# Substitutions in a minibinder against a Faecalibacterium DUF551 protein

The target was a DUF551 domain-containing protein from Faecalibacterium.

Target sequence: MSEFIDREKAIANIKAAYCCGCENYNGVKCRACQIMDAMDVLEDEPAAVPDVQRWRKTAEEPPTEKDSAHGKVLVKYMDATFAQSATWDIVAGAPDTFPLWMPMPELPEEKRS

Starting binder: NRKRKIIERMKRFIYLFIKRYKKKTKDFIKNGEKGPKEFILDTLNDLQTLIWALSNEIKKLLQ

A model of the two together, with the target as the first chain:
């Protein structure tokens, strides 16, 4: 299982380890500093997203029944600011209406046991 | 031609909804996996999918 880190916390820890007490540190960006360059690489690294939480373009990757939970996938309806469930088969045939979809996330259980 | 393709997609969406509704109704009666309230809410969500798809196609017809 992949582990995830908090990028901002990692950068802060690097600064605390190497930049705190450094005579060359000016509080912003040090000239010709390999530690500063390394932190820039971390800032530029794209965020990792678990596959189950990756939004997919319906036009390029239409949903199938196997992608669904009881026939449903999570969609964005055009420009809506919220996600909603929708049936995978209609979604697959309407890529402009449902431009983005993802498999349903696992739902939290409420007092089922 | 353009309008014909829009109408064909709308017919397809309606067909898919009806097919799913018939299967869910049969399963609800036969197996009793969901209570009546849950079945109704699930069906309303399926209908919401259909309404969104049809609404967008109707907008294309009006352009």
């Amino acid at each position: 299982m992949s582990e995830f880190i908090d990028r901002e916390k990692a950068i802060a820890n690097i600064k605390a380890a190497y930049c705190c007490g450094c005579e060359n540190y000016n509080g912003v960006k040090c000239r010709a500093c390999q530690i500063m360059d390394a932190m820039d690489v971390l800032e530029d690294e794209p965020a990792a997203v678990p596959d189950v939480q990756r939004w997919r373009k319906t036009a390029e990757e239409p949903p199938t029944e196997k992608d669904s939970a009881h026939g449903k996938v999570l969609v964005k309806y055009m420009d809506a600011t919220f996600a909603q469930s929708a049936t995978w088969d209609i979604v697959a045939g309407a890529p402009d209406t449902f431009p983005l979809w993802m498999p349903m996330p696992e739902l939290p259980e409420e007092k089922r046991s | 031609n353009r309008k014909r393709k829009i109408i064909e997609r709308m017919k397809r969406f309606i067909y898919l909804f009806i097919k799913r509704y018939k299967k869910k109704t049969k399963d609800f009666i036969k197996n009793g996996e969901k209570g009546p309230k849950e079945f109704i809410l699930d069906t309303l969500n399926d209908l919401q999918t259909l309404i969104w798809a049809l609404s967008n196609e109707i907008k294309k017809l009006l352009q």

All structures and binding effects described here were computed, and none was measured.

## Helix 1 near the target's Asp89

According to the structural model, glutamine in place of the binder's Arg20 decreased binding. The arginine had rested against the target's Thr87 and formed a salt bridge with Asp89. Glutamine kept only the packing. A few contacts shifted elsewhere, but the missing charge pair was the likeliest cause. The starting design remained the incumbent.

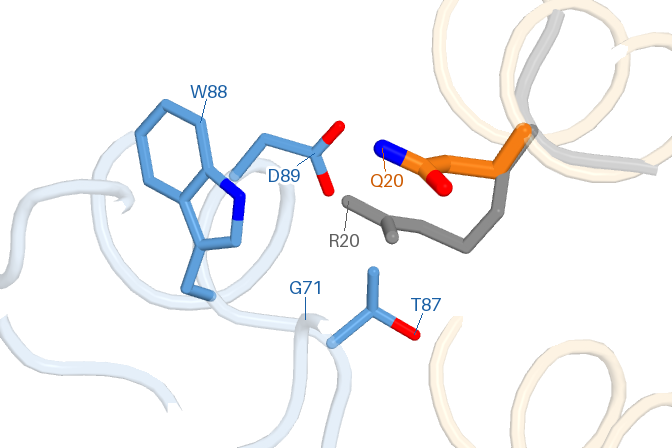
Glutamine (orange) in place of Arg20 (gray), with the target's Gly71, Thr87, Trp88 and Asp89 in blue. Throughout, dashed lines are the polar contacts of just the one model drawn; the text counts only contacts that most of the models share.

## Helix 2 along the target's strands and loops

With tyrosine in place of Trp52, the complex was predicted to be more stable. Both rings packed against the target's Tyr77, Gln84 and Phe98, and the backbone of the binder's Asp42 gained a hydrogen bond to the target's Lys72. The smaller ring may have let the helix settle more comfortably. This variant became the incumbent.

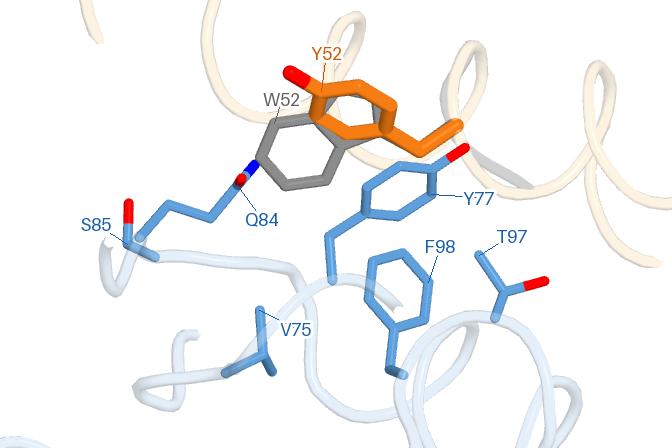
Tyrosine in place of Trp52, among target residues including Tyr77, Gln84 and Phe98.

When aspartate was put in place of Asn45, predicted affinity fell. Asparagine had hydrogen-bonded to the target's Lys72 and to both the side chain and backbone of Ser85, while also packing on that serine. Aspartate made a salt bridge with Lys72 and kept the bond to the serine side chain, but lost the backbone bond and the packing. The charge pair apparently did not repay the cost of holding a carboxylate there, and Asn45 stayed.

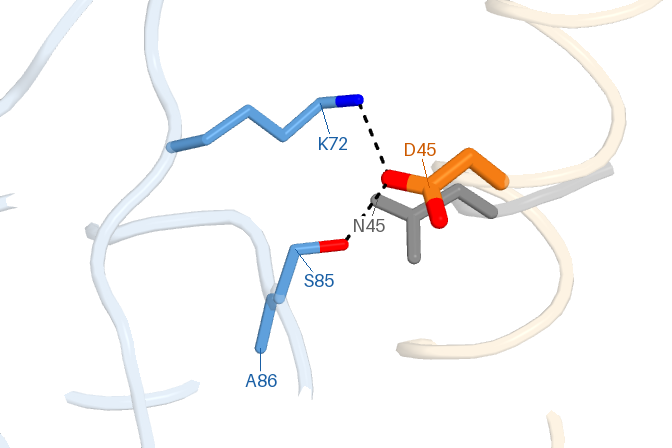
Aspartate in place of Asn45, near the target's Lys72, Ser85 and Ala86.

The variant with leucine in place of Asn56 was predicted to bind far less tightly than the incumbent. Asparagine had packed against the target's Met78 and Thr97 and hydrogen-bonded to Asp96 and Thr97. The variant could not be placed reliably on the target and was dropped. Leucine's side chain cannot make hydrogen bonds, which this loop probably needed.

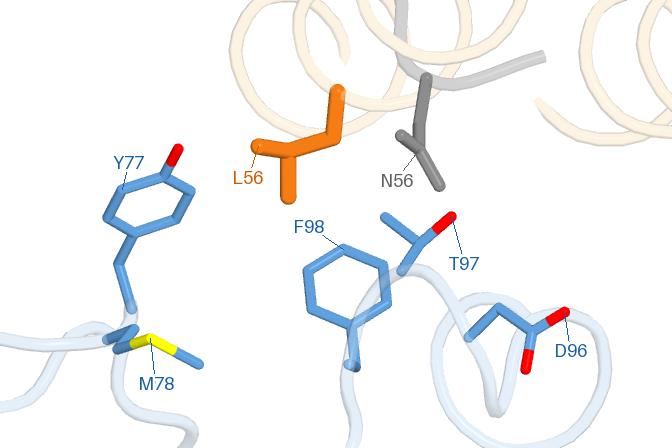
Leucine in place of Asn56, near target residues including Met78, Asp96 and Thr97.

With serine in place of Asn45, modelled binding stayed about level. Serine still hydrogen-bonded to the target's Lys72 and Ser85, although the packing on Ser85 and the bond to its backbone disappeared, as did the binder's Asp42 backbone bond. Since aspartate had shed the same Ser85 contacts and fared worse, the position seemed to prefer a neutral polar group. The incumbent kept Asn45.

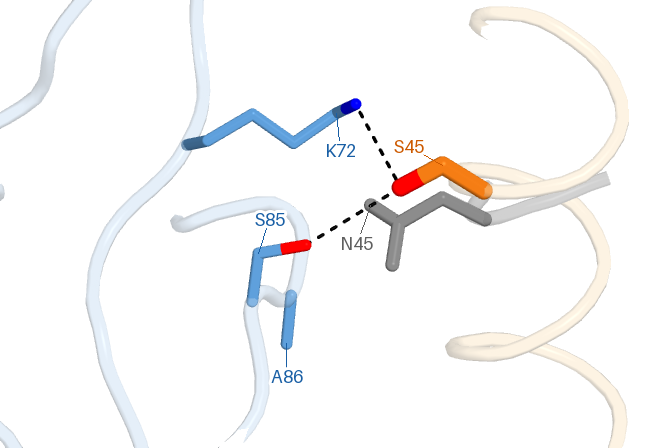
Serine in place of Asn45, beside the target's Lys72, Ser85 and Ala86.

In the model, glutamate in place of Gln48 sharply decreased binding. Gln48 only grazed the target's Gln84 in the incumbent, and glutamate did likewise. Elsewhere, the binder's Asn56 lost its hydrogen bond to the target's Asp96. These small changes did not explain so large a drop, though added negative charge may have been unwelcome against an acidic target. Gln48 was retained.

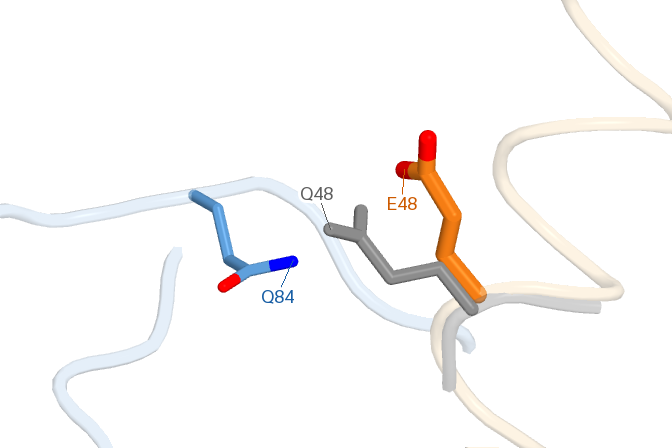
Glutamate in place of Gln48, with the target's Gln84.

Given methionine in place of Leu50, the complex was expected to be much less stable. Leucine had packed against Ile90 in a helix of the target, whereas the variant had no dependable bound arrangement. Both side chains are hydrophobic, so shape may have mattered, with branched leucine fitting better than the longer, more flexible methionine. The substitution was set aside.

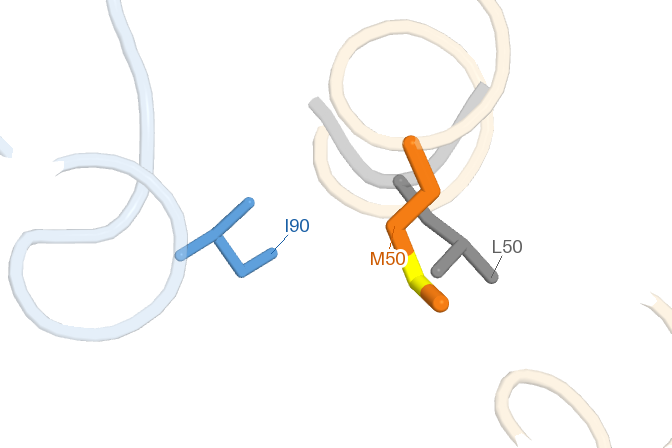
Methionine in place of Leu50, next to the target's Ile90.

## Helix 1 near the target's Lys72 and Gly93

When glycine was put in place of Lys24, computed affinity fell steeply. The lysine had sat close to the target's Lys72, a pairing of like charges, and glycine made no lasting contact. Any relief of repulsion came with the loss of two binder hydrogen bonds, from the Asp42 backbone to Lys72 and from Asn56 to the target's Asp96. Glycine's flexibility may have loosened the helix. Lys24 stayed.

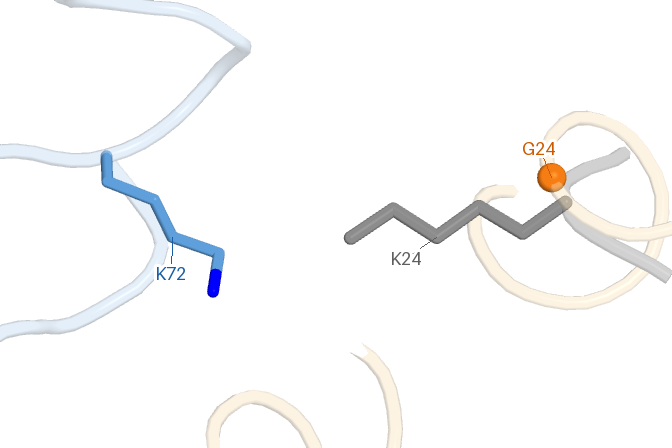
Glycine in place of Lys24, with the target's Lys72.

The variant carrying leucine in place of Arg9 was predicted to bind much more weakly than the incumbent. Arginine had only brushed the target's Gly93, yet without it the model found no convincing pose. That slight contact did not account for the result; a longer-range attraction to the acidic target was one possibility. The incumbent was unchanged.

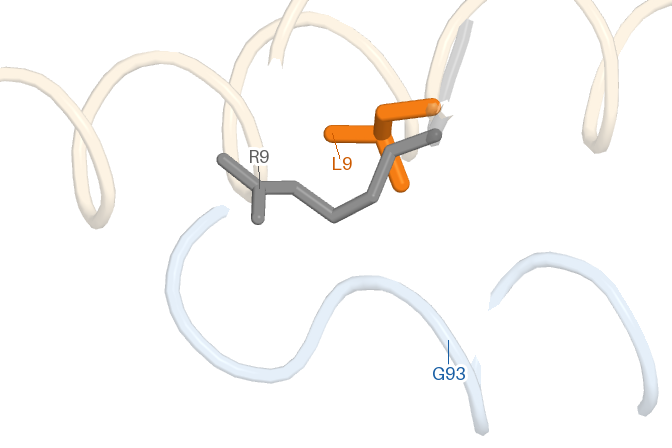
Leucine in place of Arg9, near the target's Gly93, with the variant laid onto the earlier design's pose.

## Helix 2 between the target's Lys72 and Phe98

With serine in place of Thr49, predicted binding fell a long way. Threonine had packed against the target's Ala86, Ile90 and Phe98 while hydrogen-bonding to the backbone of Thr87. Serine, which lacks threonine's methyl group, kept that bond and the Ala86 contact but no longer reached Ile90 or Phe98. The binder's Phe13 also lost its packing on Ile90, and Asp42 and Asn45 each lost a hydrogen bond. The methyl appeared to fill a small hydrophobic space that steadied the wider interface, and Thr49 was kept.

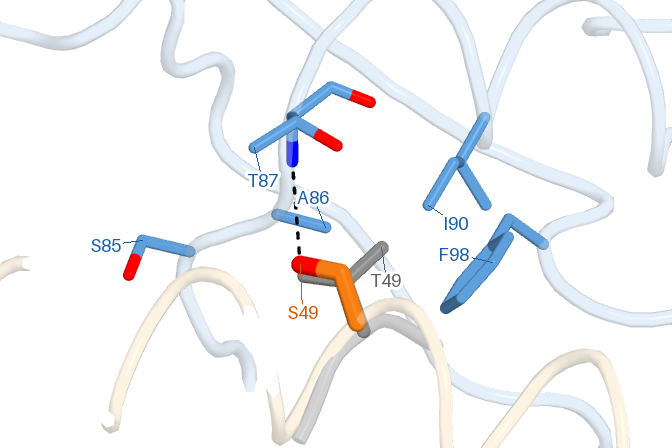
Serine in place of Thr49, among target residues including Ala86, Thr87, Ile90 and Phe98.

According to the model, glutamine in place of Tyr52 greatly decreased binding. The ring had covered the target's Tyr77, Gln84 and Phe98, and no trustworthy complex emerged without it. A flexible polar side chain was probably a poor partner for the two aromatic residues. The variant was discarded.

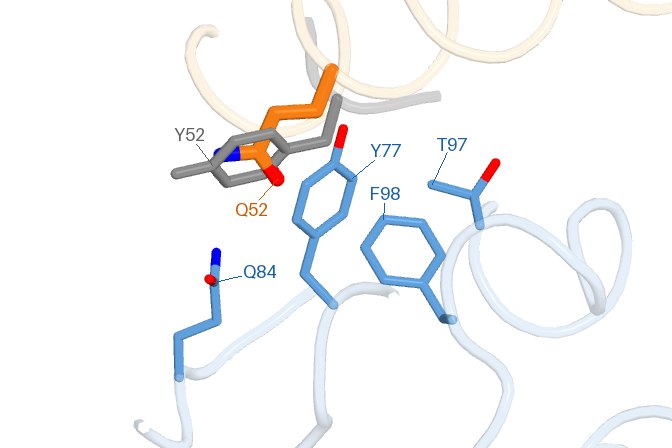
Glutamine in place of Tyr52, laid onto the earlier design's pose near the target's Tyr77, Gln84, Thr97 and Phe98.

Once the binder had asparagine in place of Asp46, the modelled complex was less stable. Packing on the target's Thr87 survived, but the salt bridge with Lys72 became a neutral hydrogen bond. The binder's Lys24 also ceased to lie near Lys72, with no net benefit. Unlike position 45, this site seemed to reward a negative charge, and Asp46 stayed.

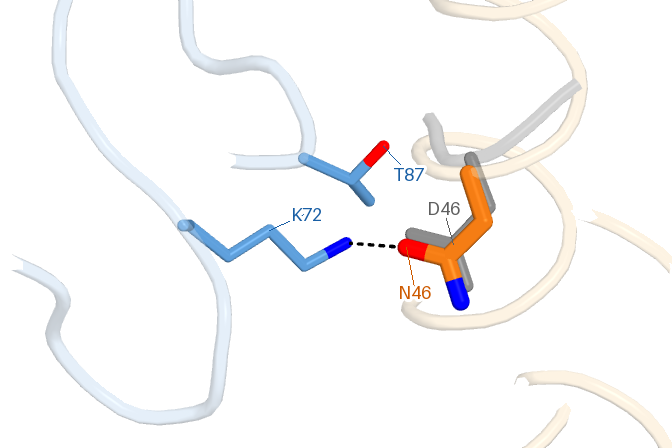
Asparagine in place of Asp46, with the target's Lys72 and Thr87.

When aspartate was put in place of Tyr52, predicted affinity fell. It still touched the target's Phe98 and traded packing on Gln84 for a hydrogen bond, but left Tyr77 behind. As with glutamine, a polar group seemed a poor replacement for nonpolar surface, though the new bond may have softened the loss. The incumbent kept tyrosine.

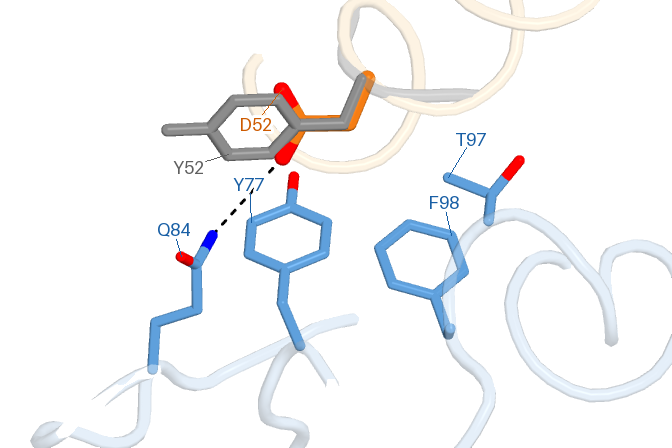
Aspartate in place of Tyr52, near the target's Tyr77, Gln84, Thr97 and Phe98.

The variant with serine in place of Ala53 was expected to bind far less tightly than the incumbent. Alanine had lightly touched the target's Ile90, Ala94, Thr97 and Phe98, while the variant's position on the target was uncertain. A hydroxyl in these largely nonpolar surroundings may have lacked room or a hydrogen-bonding partner. Ala53 was retained.

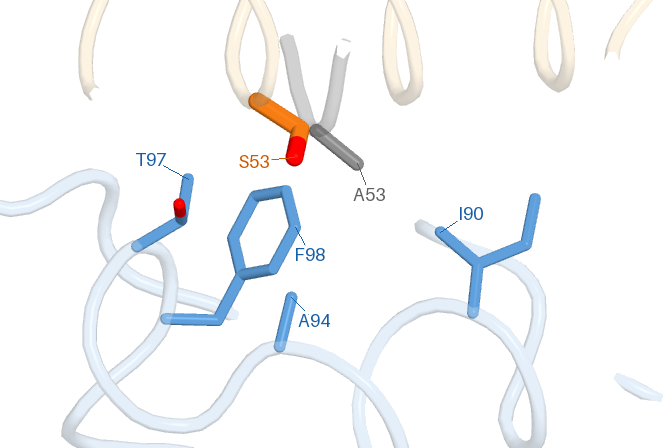
Serine in place of Ala53, surrounded by the target's Ile90, Ala94, Thr97 and Phe98.

With glutamate in place of Thr49, computed binding dropped sharply, and the model could not settle on a pose. Threonine's compact fit among the target's Ala86, Ile90 and Phe98 presumably could not accommodate a long, charged side chain. Taken with the serine result, this suggested a need for both small size and nonpolar surface. The incumbent stood.

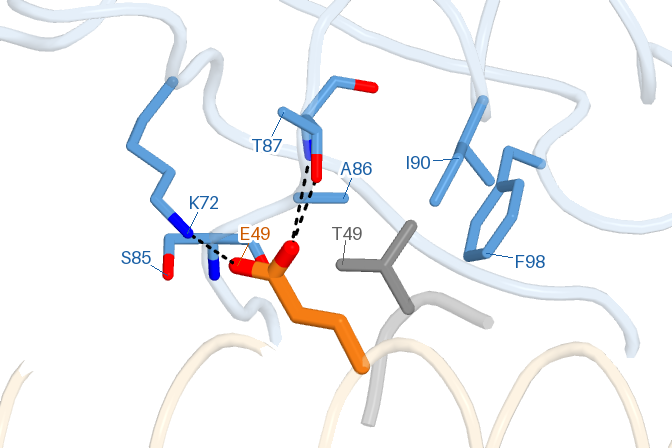
Glutamate in place of Thr49, among target residues including Ala86, Thr87, Ile90 and Phe98.

The structural model indicated that leucine in place of Tyr52 increased binding. Leucine packed against the target's Tyr77 and Phe98 and gave up the contact with Gln84. Across the residues tried here, hydrophobic ones did better than glutamine or aspartate, and among them the smaller did better. The site seemed to need snug nonpolar packing, with no requirement for a ring. This variant, carrying Leu52, became the incumbent.

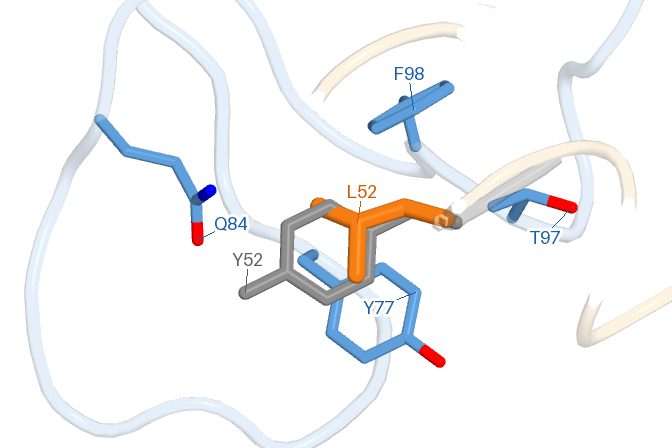
Leucine in place of Tyr52, near the target's Tyr77, Gln84, Thr97 and Phe98.

With aspartate in place of Asn45, now alongside Leu52, the complex was predicted to be less stable. Aspartate again paired with the target's Lys72 and hydrogen-bonded to Ser85, while losing the packing on that serine and the bond to its backbone. The binder's Leu52 gained a backbone hydrogen bond to the target's Tyr77, and Asp42 lost its own to Lys72. The repeat supported a preference for a neutral residue, and Asn45 stayed.

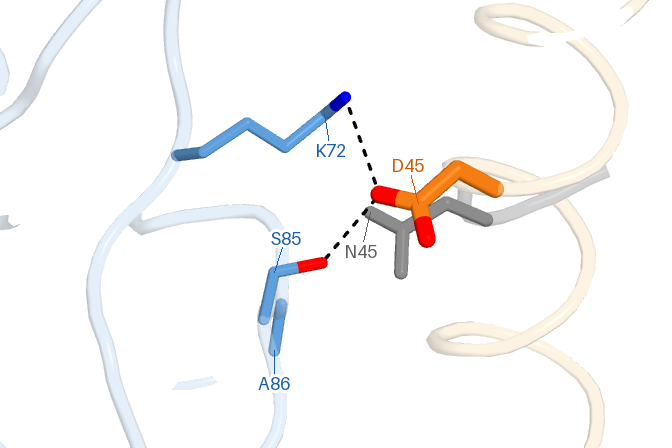
Aspartate in place of Asn45 in the Leu52 design, with the target's Lys72, Ser85 and Ala86.

## What the target wants from a binder

The best design differed from the start only by leucine in place of Trp52. It was predicted to bind better, and its interface was modelled with confidence.

Final binder: NRKRKIIERMKRFIYLFIKRYKKKTKDFIKNGEKGPKEFILDTLNDLQTLILALSNEIKKLLQ

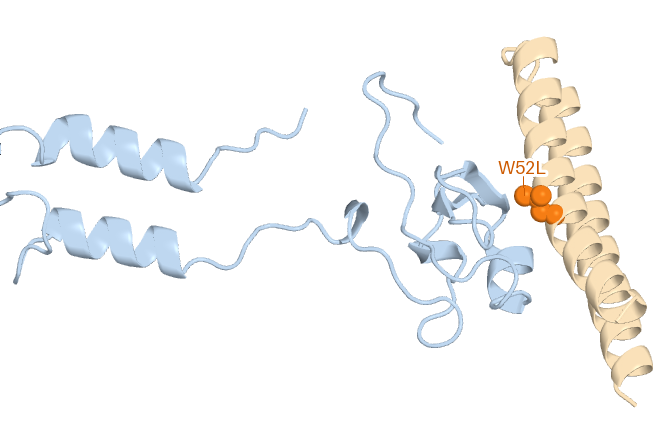
The final complex, with the target in pale blue, the binder in pale orange and the changed side chain, Leu52, as orange spheres.

The predictions favored a closely fitted nonpolar centre around the target's Ile90 and Phe98. On the binder, that meant threonine at 49 for its methyl and hydroxyl, leucine at 50, a small alanine at 53, and a medium-sized hydrophobic residue at 52, facing the target's Tyr77 and Phe98. The binder's Phe13 and Leu16 also packed on Ile90 but were never varied.

Around this centre, the predictions favored the binder's Arg20 opposite the target's Asp89, Asp46 opposite Lys72, a neutral asparagine or serine at 45 beside Ser85, and Asn56 hydrogen-bonding to Thr97. Salt bridges from the binder's Asp42 to the target's Lys72, and from Lys60 to Asp96, were present but untested.

The modelled results argued against polar side chains at 52 and 53, altered shapes at 49 and 50, negative charge at 45 and 48, leucine at 56, and neutralizing 20 or 46. They also favored keeping Arg9 and Lys24, since replacing either was costly despite the little they appeared to offer in direct contact.